The surface covered by this binder has two parts: a helical patch with an exposed phenylalanine and a nearby arginine, and a loop rich in arginine and lysine. Both belong to a plasmid stabilization system protein from Pseudomonas, and the sequence used here may be one domain of it.

Target sequence: MAQYRISNAARTDIVDILRSSQLQFSDAARHRYQALILTALQEIAALPQRIGTAGRDDVAPGLRSYHLTHSRQSARQSRAYVKKPRHIVFYRVLTGDVIEVVRLLHDAMDVQLHFPEEQ

The starting design is a helical minibinder of 92 residues: SEAEEEARADFRALLRAGRAFGFDSEVLAVIDRGERLFRRYEAGEGTLSSAVRSMIAALKRLGRNDPKLEEYIDHLDEALALAEEVEEAQRQ

Folding the sequences together gives this model.
């Protein structure tokens, strides 16, 4: 079975994204974005080098990225779906084909500021 | 129905959200018009989708290069799609 774990930092990122969506827009917006995030994580776990993924060793060793826009059609449950996702999933592939979700960052953010050089 | 109430609540929340972002008076005037169209719809005049669509068109005509307004419009597009889906189901 495809498996992933969510780091504490990524969990905080997800909570903040969904809370912001609900508070700044609507409950319906939050539900659509939550479905999008869940779908994306399941898809990355199923095929970690699927279309839309990229290696990001320039940011940190072994890091990969996946923009949520690549899951918007598969996350669609109705005509109303997230049309312009704005976040990128950062993850690593661990031994045993488990995905570690490291961060979810807005696509306008400076990625280097969110990944310390020391690991 | 639950779907129809969700579509109404989505647009209602977006009208409230739009007033909270600190947009300029021209954007706020469009939001005021959207609210008036929404109230007409609640009274049985027109459709929810026509109210949302009119608001989106007016906001786009302002031609702002403002990322927060663009994000607001994106959410209105999603609300429009929800309204259209509900209305299509009701025509059956």
């Amino acid at each position: 079975m495809a498996q992933y774990r969510i780091s504490n930092a990524a969990r905080t990122d997800i909570v903040d994204i969904l809370r912001s969506s609900q508070l700044q827009f609507s409950d319906a917006a939050r539900h659509r974005y939550q479905a999008l995030i869940l779908t994306a994580l399941q898809e990355i776990a199923a095929l970690p080098q699927r279309i839309g993924t990229a290696g990001r060793d320039d940011v940190a060793p072994g890091l990969r990225s996946y923009h949520l826009t690549h899951s918007r059609q598969s996350a669609r449950q109705s005509r109303a779906y997230v049309k312009k996702p704005r976040h990128i999933v950062f993850y690593r592939v661990l031994t045993g084909d488990v995905i570690e979700v490291v961060r979810l960052l807005h696509d306008a953010m400076d990625v280097q500021l969110h990944f310390p050089e020391e690991q | 129905s639950e779907a129809e109430e969700e579509a109404r609540a989505d647009f209602r929340a977006l009208l409230r959200a739009g007033r909270a972002f600190g947009f300029d008076s021209e954007v706020l005037a469009v939001i005021d018009r959207g609210e008036r169209l929404f109230r007409r719809y609640e009274a049985g005049e027109g459709t929810l989708s026509s109210a949302v669509r009119s608001m989106i068109a007016a906001l786009k005509r302002l031609g702002r290069n403002d990322p927060k307004l663009e994000e607001y419009i994106d959410h209105l597009d999603e609300a429009l799609a929800l309204a259209e889906e509900v209305e299509e189901a009701q025509r059956q």

The binder's first helix lies against the target's Gln24, Phe25, Ser26, Ala28 and Arg32. Its fourth helix also reaches Phe25 and Arg32, and runs along the target loop around Arg79 to Lys84. All structures and outcomes here are computed, not measured, with each effect judged by comparing predicted interfaces. Every variant is built on the best design so far, called the template, and compared with it.

What does F21R do at the end of the helical patch? Phe21, on the binder's first helix, rests against the target's Gln24 and Phe25.

Result: The modelled interface improves, and F21R joins the template. Arg21 still lies against Phe25 and now forms a hydrogen bond with Gln24. Arginine probably suits the spot because its hydrocarbon stem can cover the ring while its polar tip meets the glutamine.

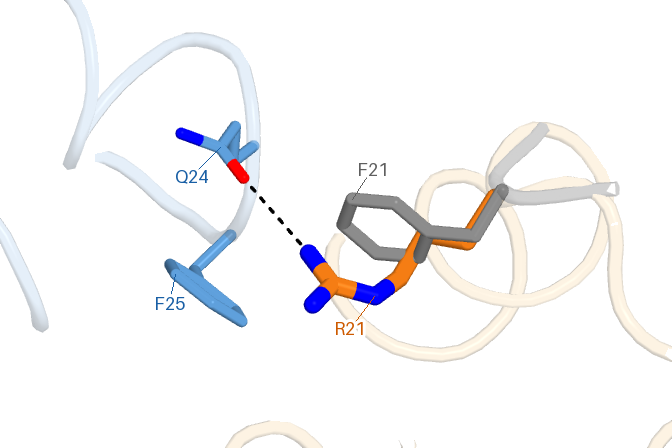
F21R beside target Gln24 and Phe25, with the old side chain in gray, the new one in orange and target residues in blue. Dashes in these pictures mark polar contacts in a single prediction; the description keeps to bonds found in a majority of the models.

How does A13F fare on the same helix? The binder's small Ala13 sits against the target's Ser26.

Result: The calculation strongly disfavors it. No reliable binding pose emerges, so there are no new contacts to read. A likely reason is that a phenyl ring does not fit where the chains approach so closely.

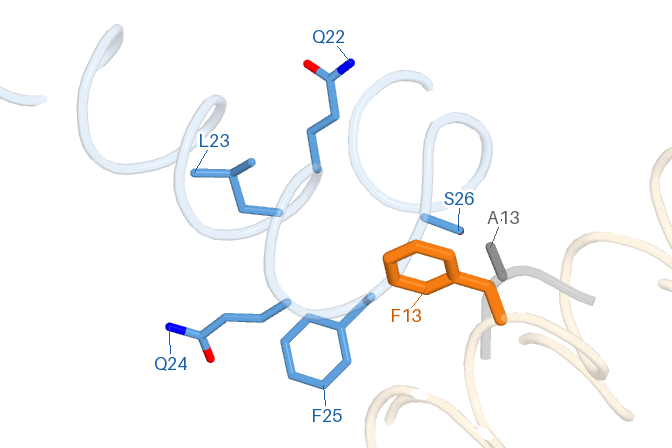
A13F with the target stretch from Gln22 to Ser26.

What follows from A57R/V86I? Neither Ala57, on the binder's third helix, nor Val86, on its fourth, is in consistent contact with the target.

Result: The modelled interface deteriorates. Neither new side chain engages the target, so the contacts do not explain the loss or show which substitution causes it.

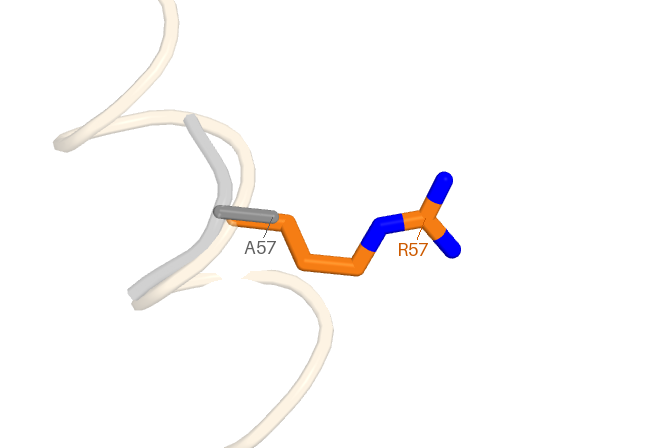
A57R, with no target residue close enough to be drawn.

How does the first helix take D10L/L14V? The binder's Asp10 hydrogen-bonds to the target's Ser26, touches Ala28 and forms a salt bridge with Arg32. Binder Leu14 leans on target Phe25.

Result: This variant is heavily disfavored by the calculation, and its position on the target becomes uncertain. Leucine cannot make the aspartate's polar contacts, and the shorter valine may fall short of Phe25. Either could be responsible.

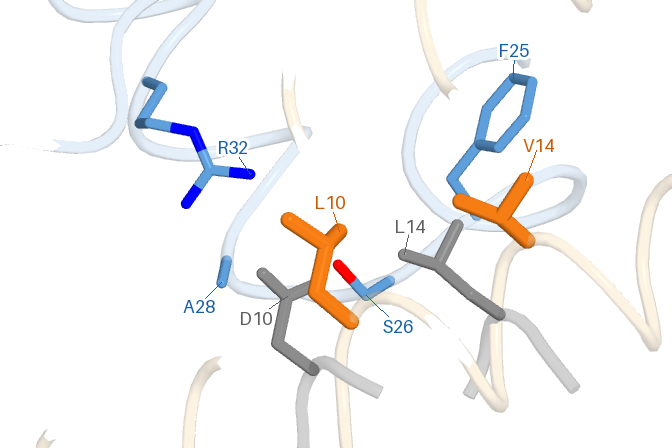
D10L/L14V with target Phe25, Ser26, Ala28 and Arg32.

What happens with E71G? Glu71, on the binder's fourth helix, lays its side chain against the target's Phe25.

Result: The modelled interface deteriorates sharply. Gly71 only grazes Phe25, and binder Glu78 loses its hydrogen bond to the backbone of target Lys83. The glutamate's carbon chain seems to help cover the ring, and glycine may also loosen the helix.

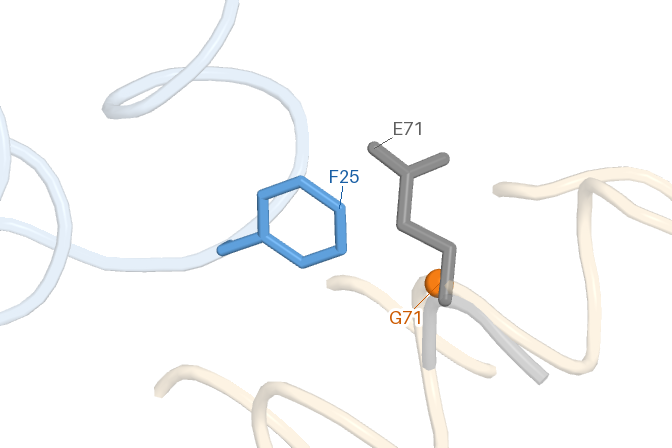
E71G beside target Phe25.

What is the effect of A13S/D77H? Binder Ala13 contacts target Ser26, while Asp77, on the binder's fourth helix, just brushes target Lys83.

Result: The calculation shows no real preference, and the template stays. Ser13 keeps the Ser26 contact and adds a hydrogen bond to the backbone of target Phe25. His77 remains at the fringe of Lys83, whose backbone bond to binder Glu78 is lost. Serine apparently fits where phenylalanine does not, though gains and losses may cancel here.

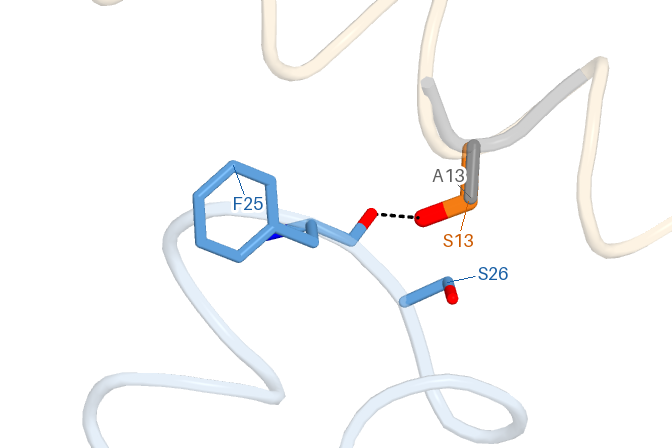
A13S with target Phe25 and Ser26.

What if two acids are replaced, as in D10N/E84R? Binder Asp10 pairs with target Arg32 and also meets Ser26 and Ala28. Binder Glu84 forms a salt bridge with target Arg79.

Result: The pair is strongly disfavored by the calculation, leaving no dependable pose. Asparagine keeps the aspartate's shape without its charge, and Arg84 would put a positive charge near Arg79. Both plausibly suit this basic surface poorly, but their effects cannot be separated.

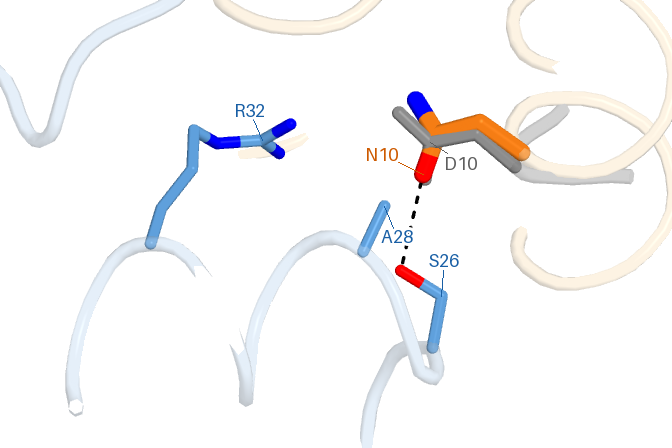
D10N with target Ser26, Ala28 and Arg32.

Does K60R make a difference? Lys60, on the binder's third helix, has no lasting contact with the target.

Result: The modelled interface holds about level, and the substitution is not kept. Arg60 also stays clear of the target. A salt bridge between binder Glu88 and target Arg79 disappears, which suggests that it contributes little.

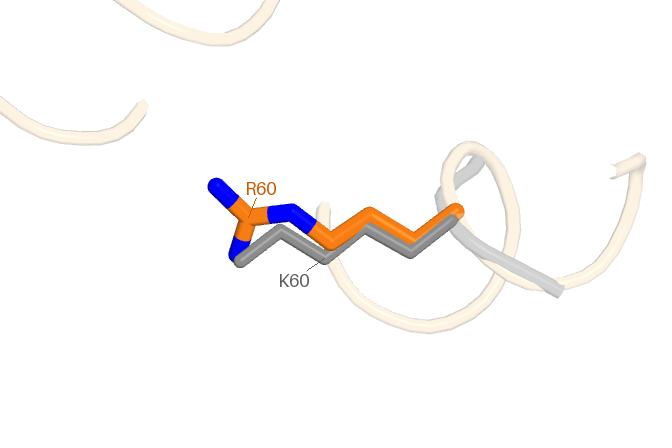
K60R, with no target residue near enough to appear.

How does A81L sit against the loop? Ala81, on the binder's fourth helix, touches the target's Arg79 and Ala80.

Result: The variant is neither favored nor disfavored by the calculation, so Ala81 stays. Leu81 keeps those contacts and reaches target Tyr81, and binder Glu78 now touches target Val82. However, binder Asp74 loses its packing and salt bridge with target Lys84. There seems to be room for leucine, with one set of contacts traded for another.

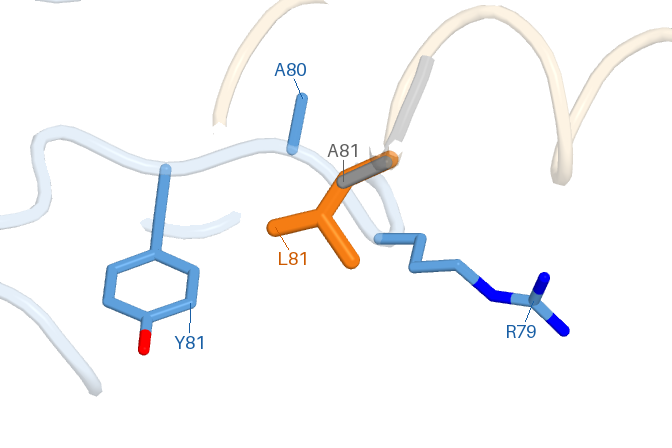
A81L with target Arg79, Ala80 and Tyr81.

What about E71N? The template's Glu71 flanks the target's Phe25, and asparagine is shorter and uncharged.

Result: There is a large deterioration in the modelled interface. Asn71 makes only glancing contact with target Phe25 and Arg86, and binder Glu78 again loses its bond to the target's Lys83 backbone. Taken with E71G, this suggests that the position needs glutamate's reach, although its charge and its preference for helices may matter too.

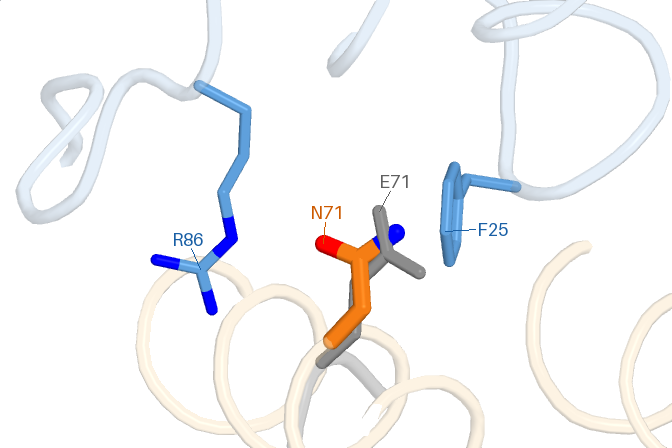
E71N with target Phe25 and Arg86.

How does D77Q compare with the template? The binder's Asp77 has only a faint contact with the target's Lys83.

Result: The calculation disfavors it. Gln77 has no persistent target contact. Binder Leu82 settles against target Ala80, and the bond from binder Glu78 to the Lys83 backbone goes. Losing a negative charge near the lysine may be the cost, in which case Ser13 or the histidine itself may have compensated in A13S/D77H.

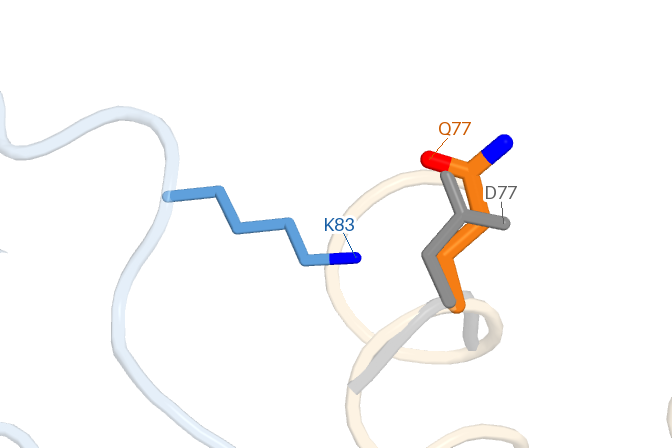
D77Q near target Lys83.

What comes of adding aromatic rings with A17Y/L82W? Binder Ala17 lightly touches target Gln24 and Phe25, and binder Leu82 only skims target Arg32 and Ala80.

Result: The combination is disfavored by a wide margin in the calculation, which cannot place the binder with confidence. One or both rings may be too bulky for the gap between the proteins.

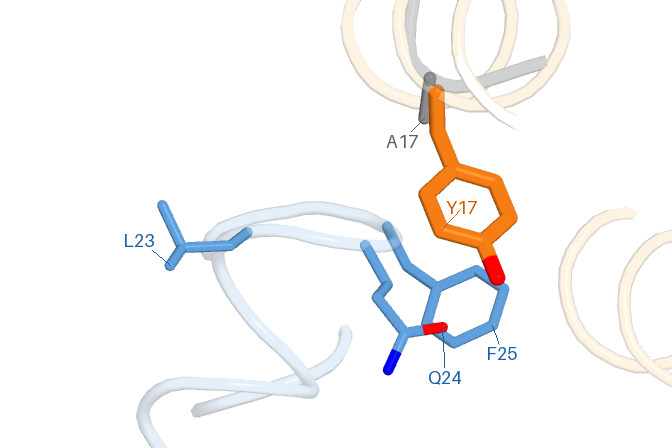
A17Y, with the variant laid onto the earlier design's pose, beside target Leu23, Gln24 and Phe25.

How does the fourth helix respond to H75I/E78L? Binder His75 rests on target Phe25. Binder Glu78 lies against the target's Arg32 and Tyr81, forms a salt bridge with that arginine and hydrogen-bonds to the backbone of Lys83.

Result: The modelled interface deteriorates severely, and no trustworthy pose remains. Leucine cannot reproduce the polar links that Glu78 makes to both parts of the site, and isoleucine may fit Phe25 poorly. The share due to each is unknown.

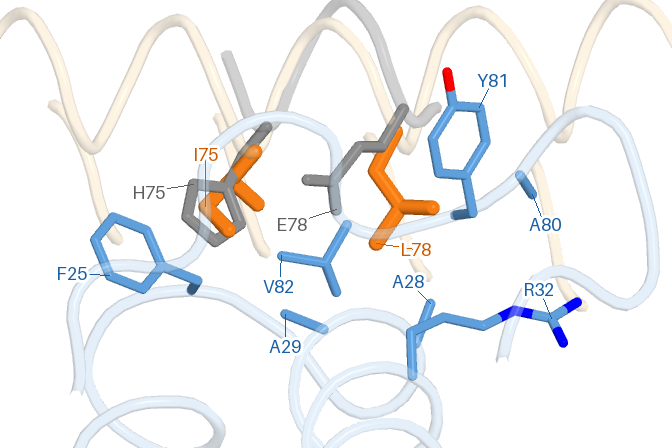
H75I/E78L among target residues including Phe25, Arg32, Tyr81 and Val82.

Where does D10L/E85R lead? Binder Asp10 engages target Ser26, Ala28 and Arg32. Binder Glu85 lies along target Ser78 and Arg79 and hydrogen-bonds to the latter's backbone.

Result: The calculation strongly disfavors this variant and finds no convincing pose. Removing acids and adding an arginine probably weakens the predicted attraction to the basic surface. Every variant lacking Asp10 has fared this way, though each carries another substitution too.

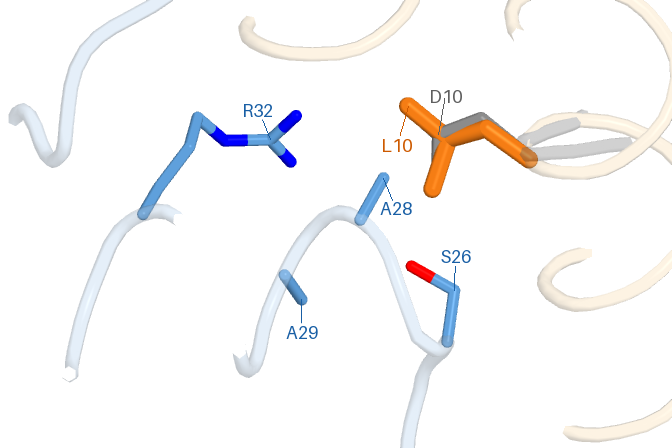
D10L, with the variant laid onto the earlier design's pose, beside target Ser26, Ala28, Ala29 and Arg32.

What does D77Y bring? It puts an aromatic ring in place of binder Asp77, which sits just within reach of target Lys83.

Result: The modelled interface deteriorates. Tyr77 hardly meets the lysine, and binder Glu78 loses its bond to that residue's backbone. This bond also disappears in A13S/D77H with no net cost, so it is not a full explanation. As with glutamine, the missing charge may contribute.

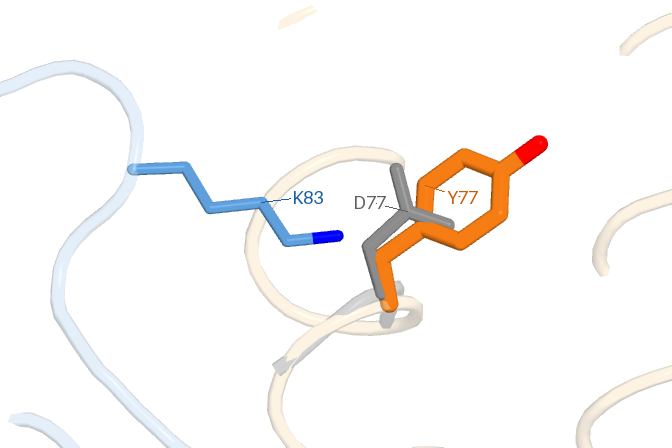
D77Y near target Lys83.

How does S54A/L82D fare? Ser54, on the binder's third helix, makes no regular target contact, while binder Leu82 sits at the edge of target Arg32 and Ala80.

Result: The modelled interface improves greatly, and both substitutions enter the template. Asp82 forms a salt bridge with Arg32, while Ala54 stays out of contact. Binder Asp74 shifts its packing and salt bridge from target Lys84 to Lys83, binder Glu78 gains contact with target Val82, and binder Ala81 lets go of target Arg79. An acid beside Arg32 is the likeliest source of the gain, but no variant separates it from S54A.

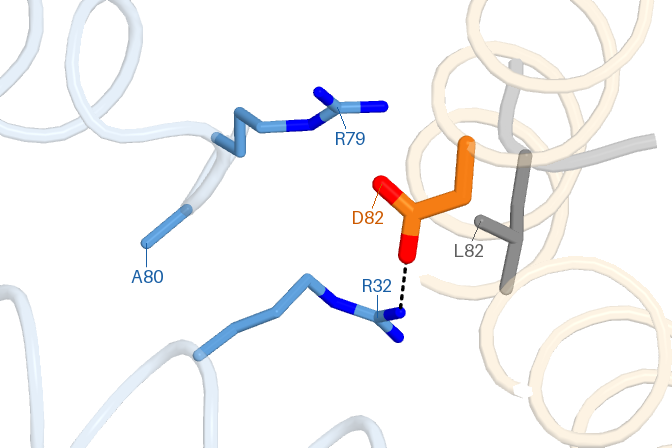
L82D with target Arg32, Arg79 and Ala80.

The best design overall carries F21R/S54A/L82D, and the calculation strongly favors it over the start: SEAEEEARADFRALLRAGRARGFDSEVLAVIDRGERLFRRYEAGEGTLSSAVRAMIAALKRLGRNDPKLEEYIDHLDEALADAEEVEEAQRQ

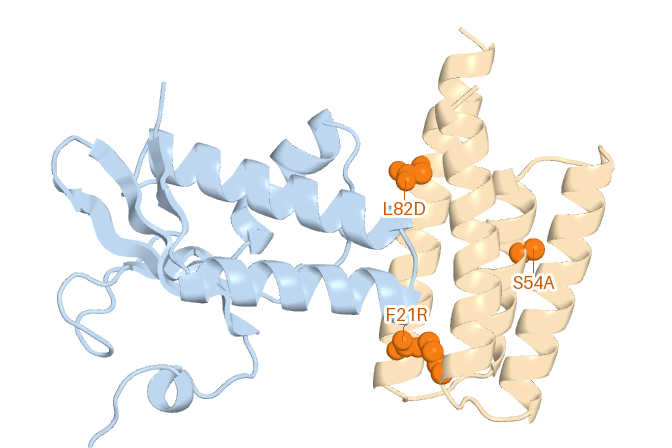
The final complex, with the target in pale blue, the binder in pale orange and side chains that differ from the start as orange spheres.

The predictions favor a binder that closely surrounds the target's Phe25. In the final, confidently modelled complex, binder Leu14, Ala17, Arg21, Glu71 and His75 share that job. Long polar side chains can serve well: Arg21 covers the ring while bonding to target Gln24, and Glu71 does far better than glycine or asparagine. Binder position 13 appears to need a small residue, and position 17 may as well.

The predictions also favor acids facing the target's positive charges. Binder Asp10, Glu78 and Asp82 converge on target Arg32, while binder Asp74 and Asp77 pair with target Lys83, whose backbone is held by Glu78. Binder position 81 accepts alanine or leucine. The changes to avoid are a bulky ring at position 13, a shorter side chain at 71, and glutamine or tyrosine at 77. On the evidence of paired substitutions, it is also best not to put large aromatics at 17 and 82, or to replace the acids facing Arg32 with uncharged residues.